User: The target is the Aquificota pyridoxamine 5'-phosphate oxidase putative domain-containing protein.

Target sequence: MLPKDVIDLMKNLGVFPVVIGTVDAQANQHITFITWIYPVNENTLRFAVSSKAKTSENIRETGKVAIQIFAPDKSLTCYGNAKEIISKIEGVPFDVSVFELKIDKVENSLFPGSTITGTIPFAHTGKILKMAELDEKVMSAVRGE

Starting minibinder: SPPRREFARAVPEYQELVKAEKIDGVLAAMSRGELERFVAKLDRLQAEAVVLYDRVVAEGGSGDEIALRQQELRLVIRVKMKVQKLLAQ

A model of the two together, with the target as the first chain:
């Protein structure tokens, strides 16, 4: 399942860039980038997505999710099924849904002789205070607070 | 992992902030006057964190430095939200 050091890193950073993959009922793939993700425990991830995003539509339809995590010395793919647990977060300016992934399998994709040296770099380029306030409102809901 | 130096002048305040975030009982034990003074401190820390974040991004800081500054700002905001919720009671 998820290693303790990855769980601790994700919790300490607050928001954490990952790649998320989903499929629709016709097996059409969709891959995107999200940051509002929280490791509830070693087998459970919660994350938030715009309610109208293709990711959200696919999860409602099939539940199938893969999440790729890059961290120091880690390249982990988390596979499982997710379900919507909050249809709309209150107090945010647009419709954001929260999903919970139950992890069935964690694969290590790191080849011998190579390593990951950090996390995916990510920054807000606009009004940082408003973006950080939004992050915390969303993450409060994701954490179940 | 060692913290970056730009936030070091607020190290005692940073440790106080970490304690309050992790120990909800600490905040619940504060008087209204203590909470009000803490909000003023958090407002100052928030302003400093914004300045440091903007500087690191503008100077092309590493992903690790940017992540640290975002983490620090979000931590200040998270604690501030908790204190303000208590003050609203």
């Amino acid at each position: 399942m998820l290693p303790k050091d990855v769980i601790d890193l994700m919790k300490n950073l607050g928001v954490f860039p990952v790649v998320i993959g989903t499929v629709d009922a016709q097996a059409n793939q969709h891959i995107t980038f999200i940051t509002w993700i929280y490791p509830v425990n070693e087998n459970t991830l919660r994350f938030a997505v715009s309610s109208k995003a293709k990711t959200s539509e696919n999860i409602r339809e099939t539940g199938k999710v893969a999440i790729q995590i890059f961290a120091p010395d880690k390249s982990l793919t988390c596979y499982g099924n997710a379900k919507e647990i909050i249809s709309k977060i209150e107090g945010v300016p647009f419709d954001v849904s929260v999903f919970e992934l139950k992890i069935d399998k964690v694969e290590n994709s790191l080849f011998p002789g190579s390593t990951i040296t950090g996390t995916i770099p990510f920054a807000h380029t606009g009004k940082i205070l408003k973006m950080a306030e939004l992050d915390e409102k969303v993450m409060s809901a994701v954490r179940g607070e | 992992s060692p913290p970056r130096r730009e936030f070091a002048r607020a190290v005692p305040e940073y440790q106080e902030l970490v304690k309050a975030e992790k120990i909800d009982g600490v905040l619940a034990a504060m008087s209204r006057g203590e909470l009000e003074r803490f909000v003023a401190k958090l407002d100052r820390l928030q302003a400093e964190a914004v300045v440091l974040y903007d500087r690191v991004v503008a100077e092309g800081g590493s992903g690790d430095e940017i992540a640290l500054r975002q983490q620090e700002l979000r931590l200040v905001i998270r604690v501030k939200m908790k204190v303000q919720k208590l003050l609203a009671q």

All structures and binding outcomes here are computed, not measured.

In the first round, would L73M be a step backward for this binder?

Expert: Yes, predicted binding worsens, so L73 stays. In binder helix 4, leucine and methionine both rest against target I128 and A132, but the variant loses the contact between binder V50 and target I128. Branched leucine may fit this nonpolar patch better than flexible methionine.

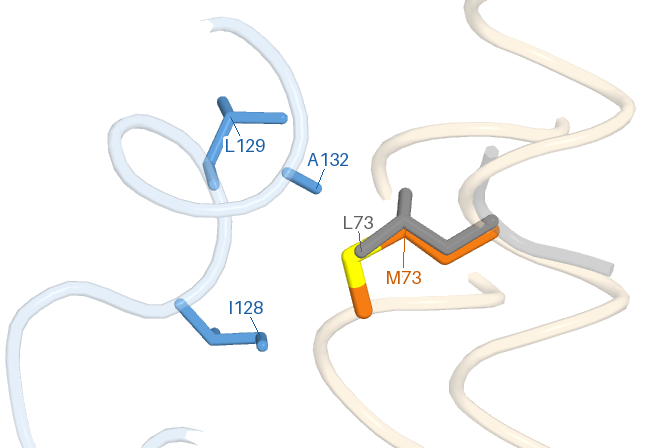
L73M beside target I128, L129 and A132, with the old side chain gray, the new one orange and target residues blue. Throughout, dashed lines are the polar contacts of just the one model drawn; the text goes by what most predictions agree on, which may be fewer bonds.

User: Does D54T+Q70E bind more tightly or more loosely than the best design so far?

Expert: Far more loosely, by prediction, and no reliable binding arrangement emerges. Binder D54, in helix 3, only grazes target I128, while Q70, in helix 4, hydrogen-bonds to the backbone of target F122. Glutamate lacks glutamine's hydrogen-bond donor, which could explain the loss, though the two mutations are not separated.

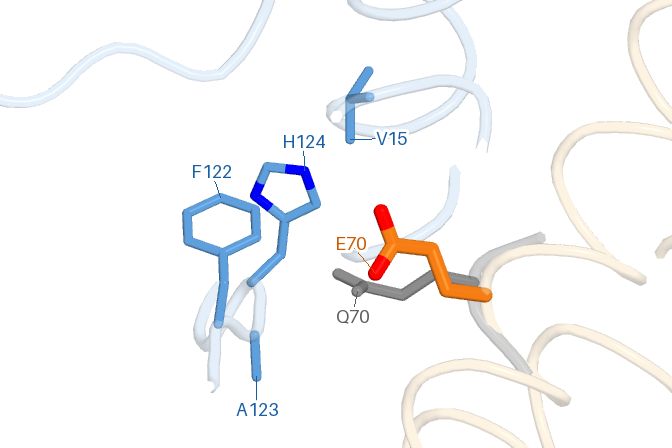
Q70E laid onto the earlier design's pose, near target V15, F122, A123 and H124.

User: How should R74M+I77K rank against the best design so far?

Expert: Far below it, with no dependable complex predicted. In helix 4, binder R74 forms a salt bridge with target D135 and hydrogen-bonds to the backbone of target L13, while binder I77 lies against target A132, E133 and E136. Losing either the charge pairing or the nonpolar packing could be costly.

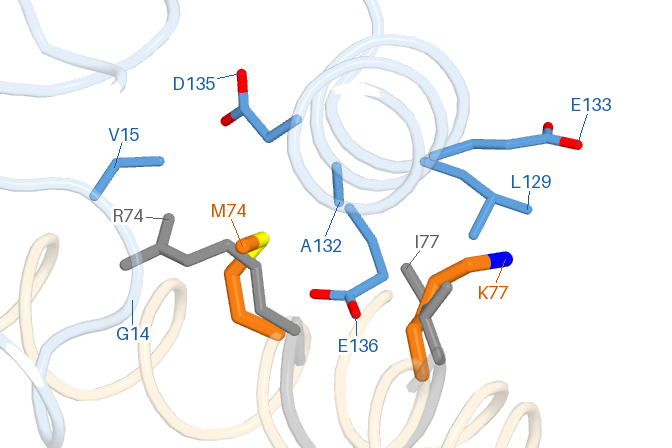
R74M+I77K among target V15, A132, E133, D135 and E136.

User: How does V51R+Q71R alter the interaction?

Expert: The predicted interaction is enhanced, and both mutations carry forward. Binder position 51, in helix 3, has no lasting target contact before or after. In helix 4, R71 still touches target L13 but gives up glutamine's packing and backbone hydrogen bond with target N12. Binder Q70 also trades its bond to target F122 for contact with A123. These changes do not readily explain the gain.

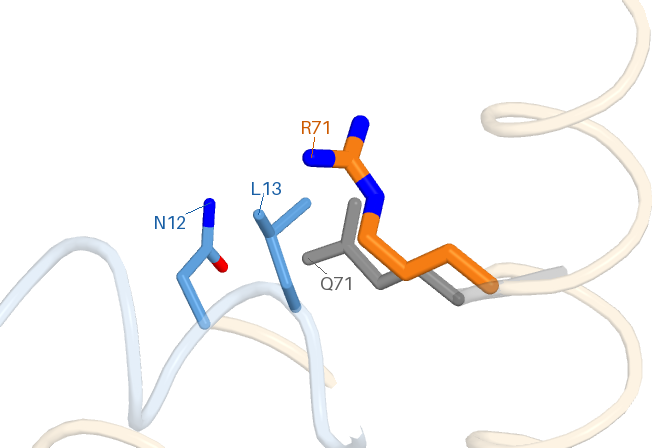
Q71R beside target N12 and L13.

User: Would I77L+R78A+K82R be a step backward?

Expert: Yes, modelled binding worsens, and these helix 4 mutations are dropped. L77 keeps isoleucine's partners and adds target L129. A78 loses arginine's salt bridge to target E145 and its packing against target R143. R82 preserves lysine's bridge to E145 but brings positive charge near R143. The lost bridge or that repulsion may contribute, though no mutation is isolated.

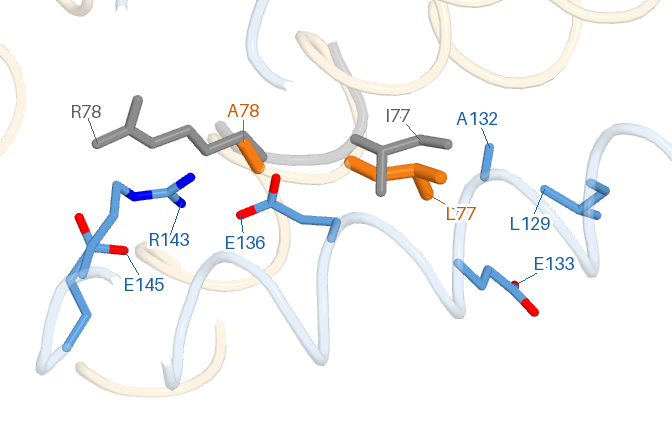
I77L+R78A with target L129, E136, R143 and E145.

User: Is binding tighter or looser with I77Q+K85R?

Expert: It is expected to be far looser, and the variant cannot be placed with confidence. Binder K85, in helix 4, only brushes target E145, whereas I77 sits against target A132, E133 and E136. That makes the polar amide at 77 the likelier cause.

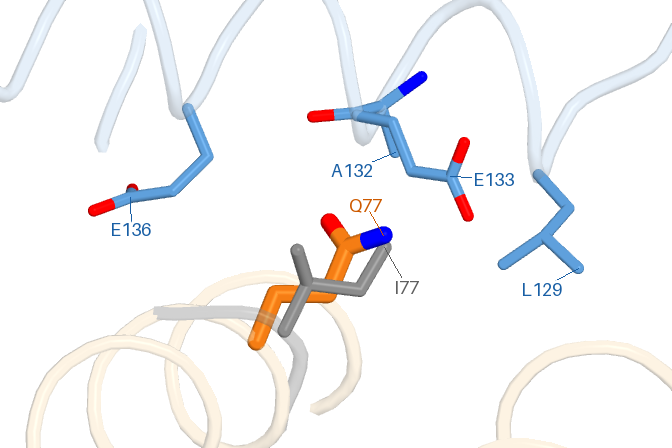
I77Q near target L129, A132, E133 and E136.

User: Where does D54E+L73R+I77K rank?

Expert: Far below the best design so far, with no trustworthy predicted pose. Binder D54 makes no consistent contact, but L73 and I77 together cover target I128, L129, A132, E133 and E136. Burying charges against the nonpolar part of that helix is probably expensive, despite the nearby glutamates.

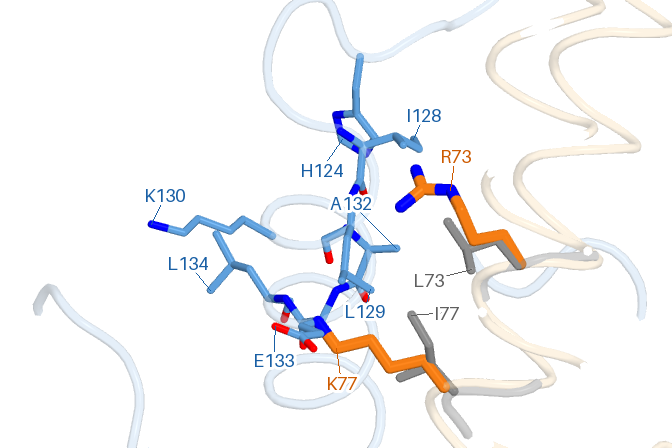
L73R+I77K laid onto the earlier design's pose, near target I128, L129, A132 and E133.

User: What does I77N alone do to the interaction?

Expert: It greatly diminishes the predicted interaction, leaving the binder's placement uncertain. This round isolates position 77. Small, polar asparagine presumably cannot replace isoleucine's packing on target A132 and the carbon stems of E133 and E136, which fits the results for variants carrying lysine or glutamine here.

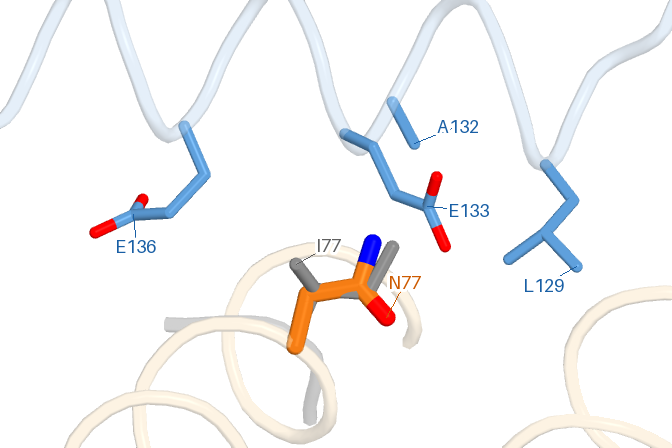
I77N beside target L129, A132, E133 and E136.

User: Would R71Q set the binder back?

Expert: Yes, computed binding weakens, so R71 stays. Both side chains touch target L13. Elsewhere, binder I66 gains contact with target A123 and binder M81 loses target K137. Since R51 remains in place, this shows that arginine at 71 contributes in its own right, though the contacts leave the reason unclear.

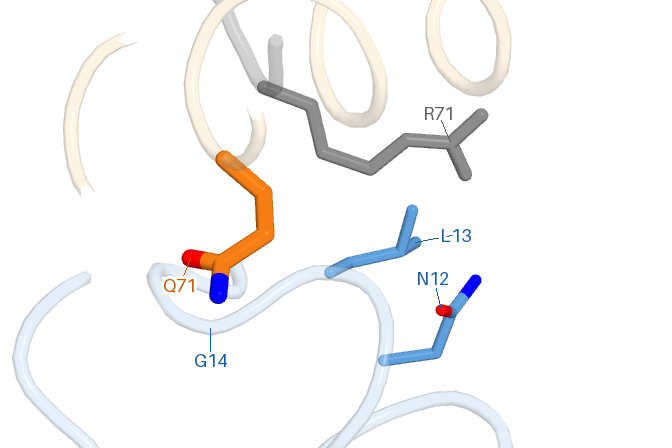
R71Q with target N12, L13 and G14.

User: Does Y53H bind more tightly or more loosely than the best design so far?

Expert: Far more tightly, the predictions say, and it carries forward. In binder helix 3, tyrosine leans on target I128 and hydrogen-bonds to the backbone of target H124. Histidine keeps only the I128 contact, so the contacts do not explain the gain. Perhaps the smaller ring is easier to accommodate.

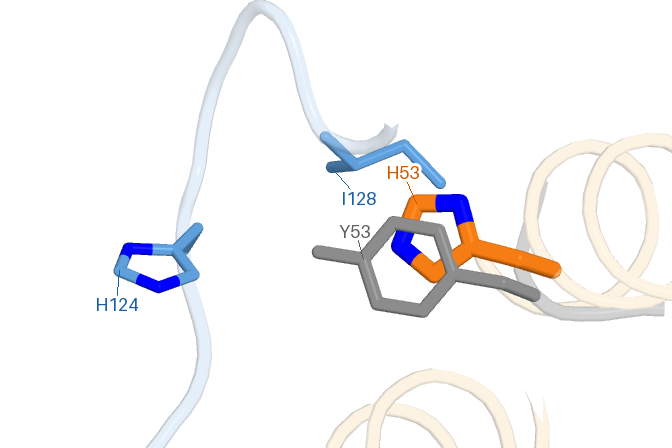
Y53H beside target H124 and I128.

User: How should R74Y be ranked?

Expert: Far below the best design so far in predicted binding. Tyrosine hydrogen-bonds to target H124 and D135 but loses arginine's contact with target V15 and its bond to the L13 backbone. Binder R78 and K82 also lose their salt bridges to target E145. A rigid, neutral ring may suit the acidic surroundings less well than a flexible, positive chain.

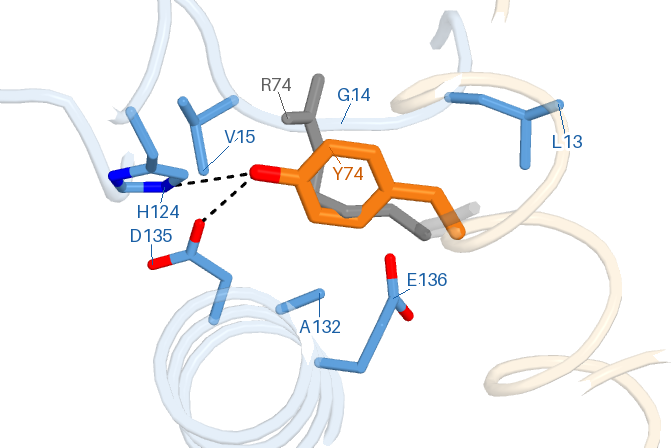
R74Y among target L13, V15, H124, D135 and E136.

User: How does Q70F change the interaction?

Expert: The modelled interaction is greatly diminished. Binder Q70 fits against target A123 and H124 and hydrogen-bonds to the H124 backbone. Phenylalanine touches target H124, I128, M131, A132 and D135 but cannot make that bond, and binder R74 loses target V15 while gaining a salt bridge to E136. Broader packing apparently cannot replace a polar partner for the target loop.

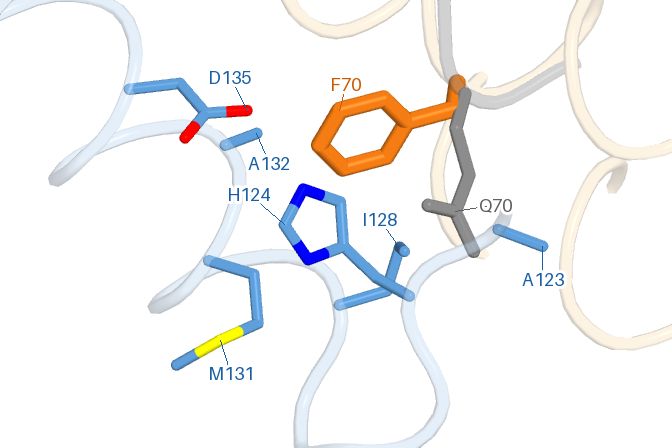
Q70F with target A123, H124, I128, M131, A132 and D135.

User: Would Q46W+R71T+R74S be a step backward?

Expert: Yes, a large one, with no convincing complex predicted. Binder Q46, in helix 3, touches target L129, R71 touches target L13, and R74 spans target V15, A132, D135 and E136. Shortening both arginines probably strips away useful contacts, while the tryptophan's effect cannot be separated.

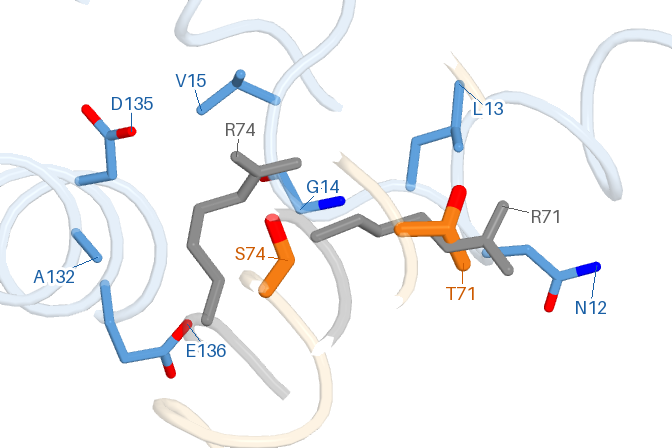
R71T+R74S near target L13, V15, D135 and E136.

User: Does F38E+Q46V+A67I tighten or loosen binding?

Expert: It tightens predicted binding, and all three carry forward. In binder helix 4, A67 only skims target F122 and A123, whereas I67 settles against P121 and F122. In binder helix 3, position 38 has no stable contact either way, and V46 largely withdraws from target L129 as binder V50 picks it up. Nonpolar packing by I67 is a plausible cause, but it is not isolated.

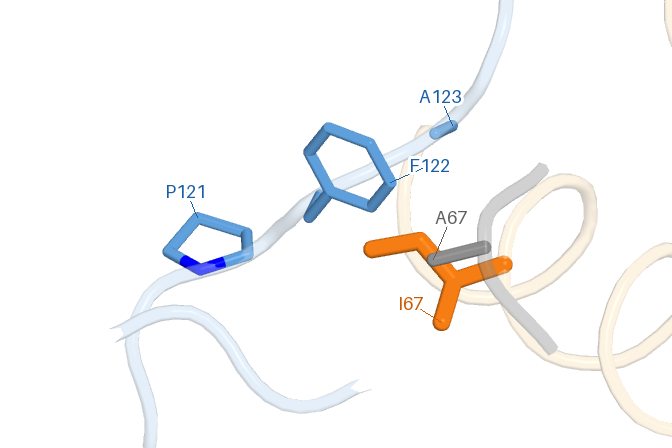
A67I beside target P121, F122 and A123.

User: How does Q15E+K19R+V46Q rank against the best design so far?

Expert: About level in the predictions, so it is not adopted. In binder helix 1, neither residue at 15 engages the target steadily, and R19 has less contact with target N12 than lysine does. Q46 regains target L129. The effects may be small, or they may cancel.

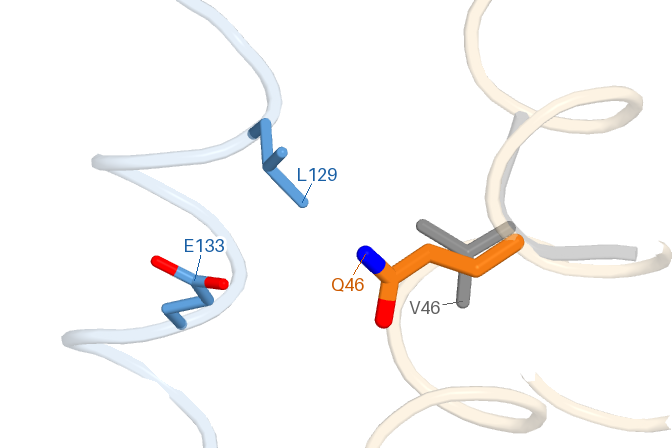
V46Q near target L129 and E133.

User: How does R74H+I77K affect the interaction?

Expert: The computed interaction is much weaker. H74 hydrogen-bonds to target D135 but loses V15, while K77 gains target L129 but loses A132. Binder Q70 and K85 form new hydrogen bonds, though other packing contacts disappear. Either mutation could be responsible, since histidine is shorter than arginine and mostly neutral, and lysine puts charge where isoleucine packs.

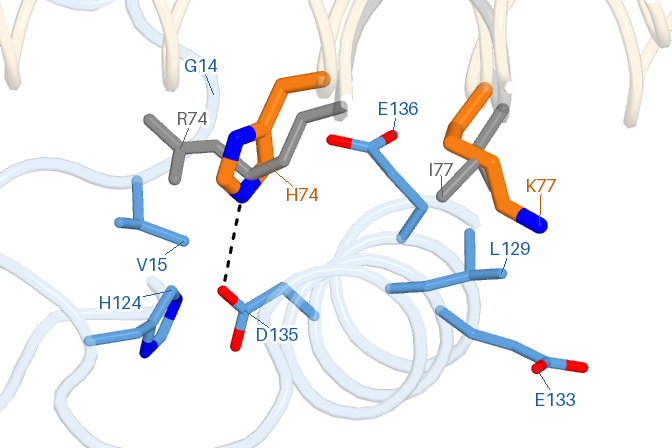
R74H+I77K among target V15, L129, E133, D135 and E136.

User: Would R74M alone be a step backward?

Expert: Yes, predicted binding worsens sharply. Methionine keeps arginine's contacts with target V15, A132, D135 and E136 and adds L13 and G14, while binder K85 loses its hydrogen bond to the backbone of target E145. Together with the other replacements at 74, this suggests that positive charge near target D135 and E136 matters more than extra packing.

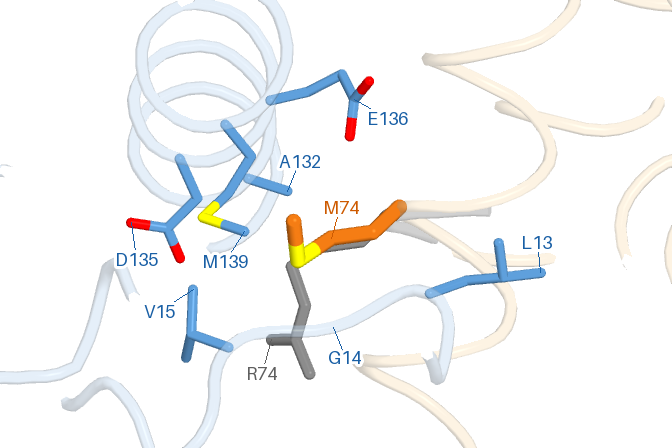
R74M with target L13, G14, V15, D135 and E136.

User: Does K19H bind more tightly or more loosely?

Expert: Neither, as it is predicted to bind about as well, and K19 stays. Histidine keeps the contact with target N12 and adds a hydrogen bond to it. That bond may merely replace one with water.

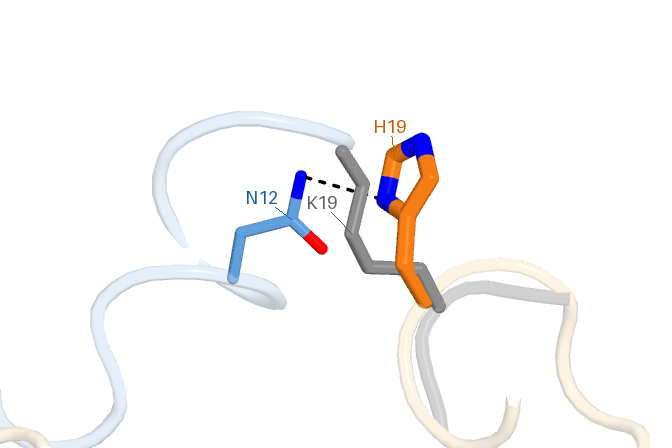
K19H beside target N12.

User: Which design is best overall, and what does this target want from a binder?

Expert: The best carries F38E+Q46V+V51R+Y53H+A67I+Q71R. It is predicted to bind far better than the start, with a confidently modelled interface.

Its sequence: SPPRREFARAVPEYQELVKAEKIDGVLAAMSRGELEREVAKLDRLVAEAVRLHDRVVAEGGSGDEIILRQRELRLVIRVKMKVQKLLAQ

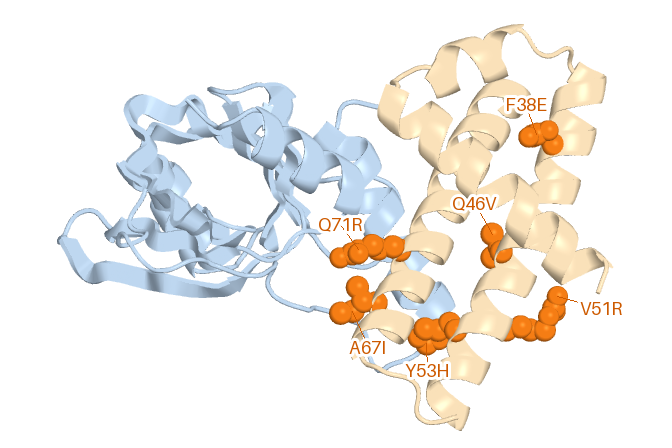
The whole final complex, with the target pale blue, the binder pale orange and side chains that differ from the start as orange spheres.

The predictions favor an interface carried mainly by binder helix 4. Nonpolar L73 and I77 cover the target helix around I128, L129 and A132, and long, positive R74 lies beside target D135 and E136. Binder Q70 offers an amide to the backbone of the target loop. Arginine is preferred to glutamine at binder 71, and histidine strongly to tyrosine at 53. With less direct support, the predictions also favor a larger nonpolar residue at binder 67, against target P121 and F122, and positive residues at 78 and 82, near target E145.

They argue against polar or charged residues at binder 77, methionine at 73, phenylalanine at 70, and replacing R74. Charge at 70 or 73 is also suspect, though it appears only alongside other mutations. Extra contacts or hydrogen bonds alone do not ensure better predicted binding.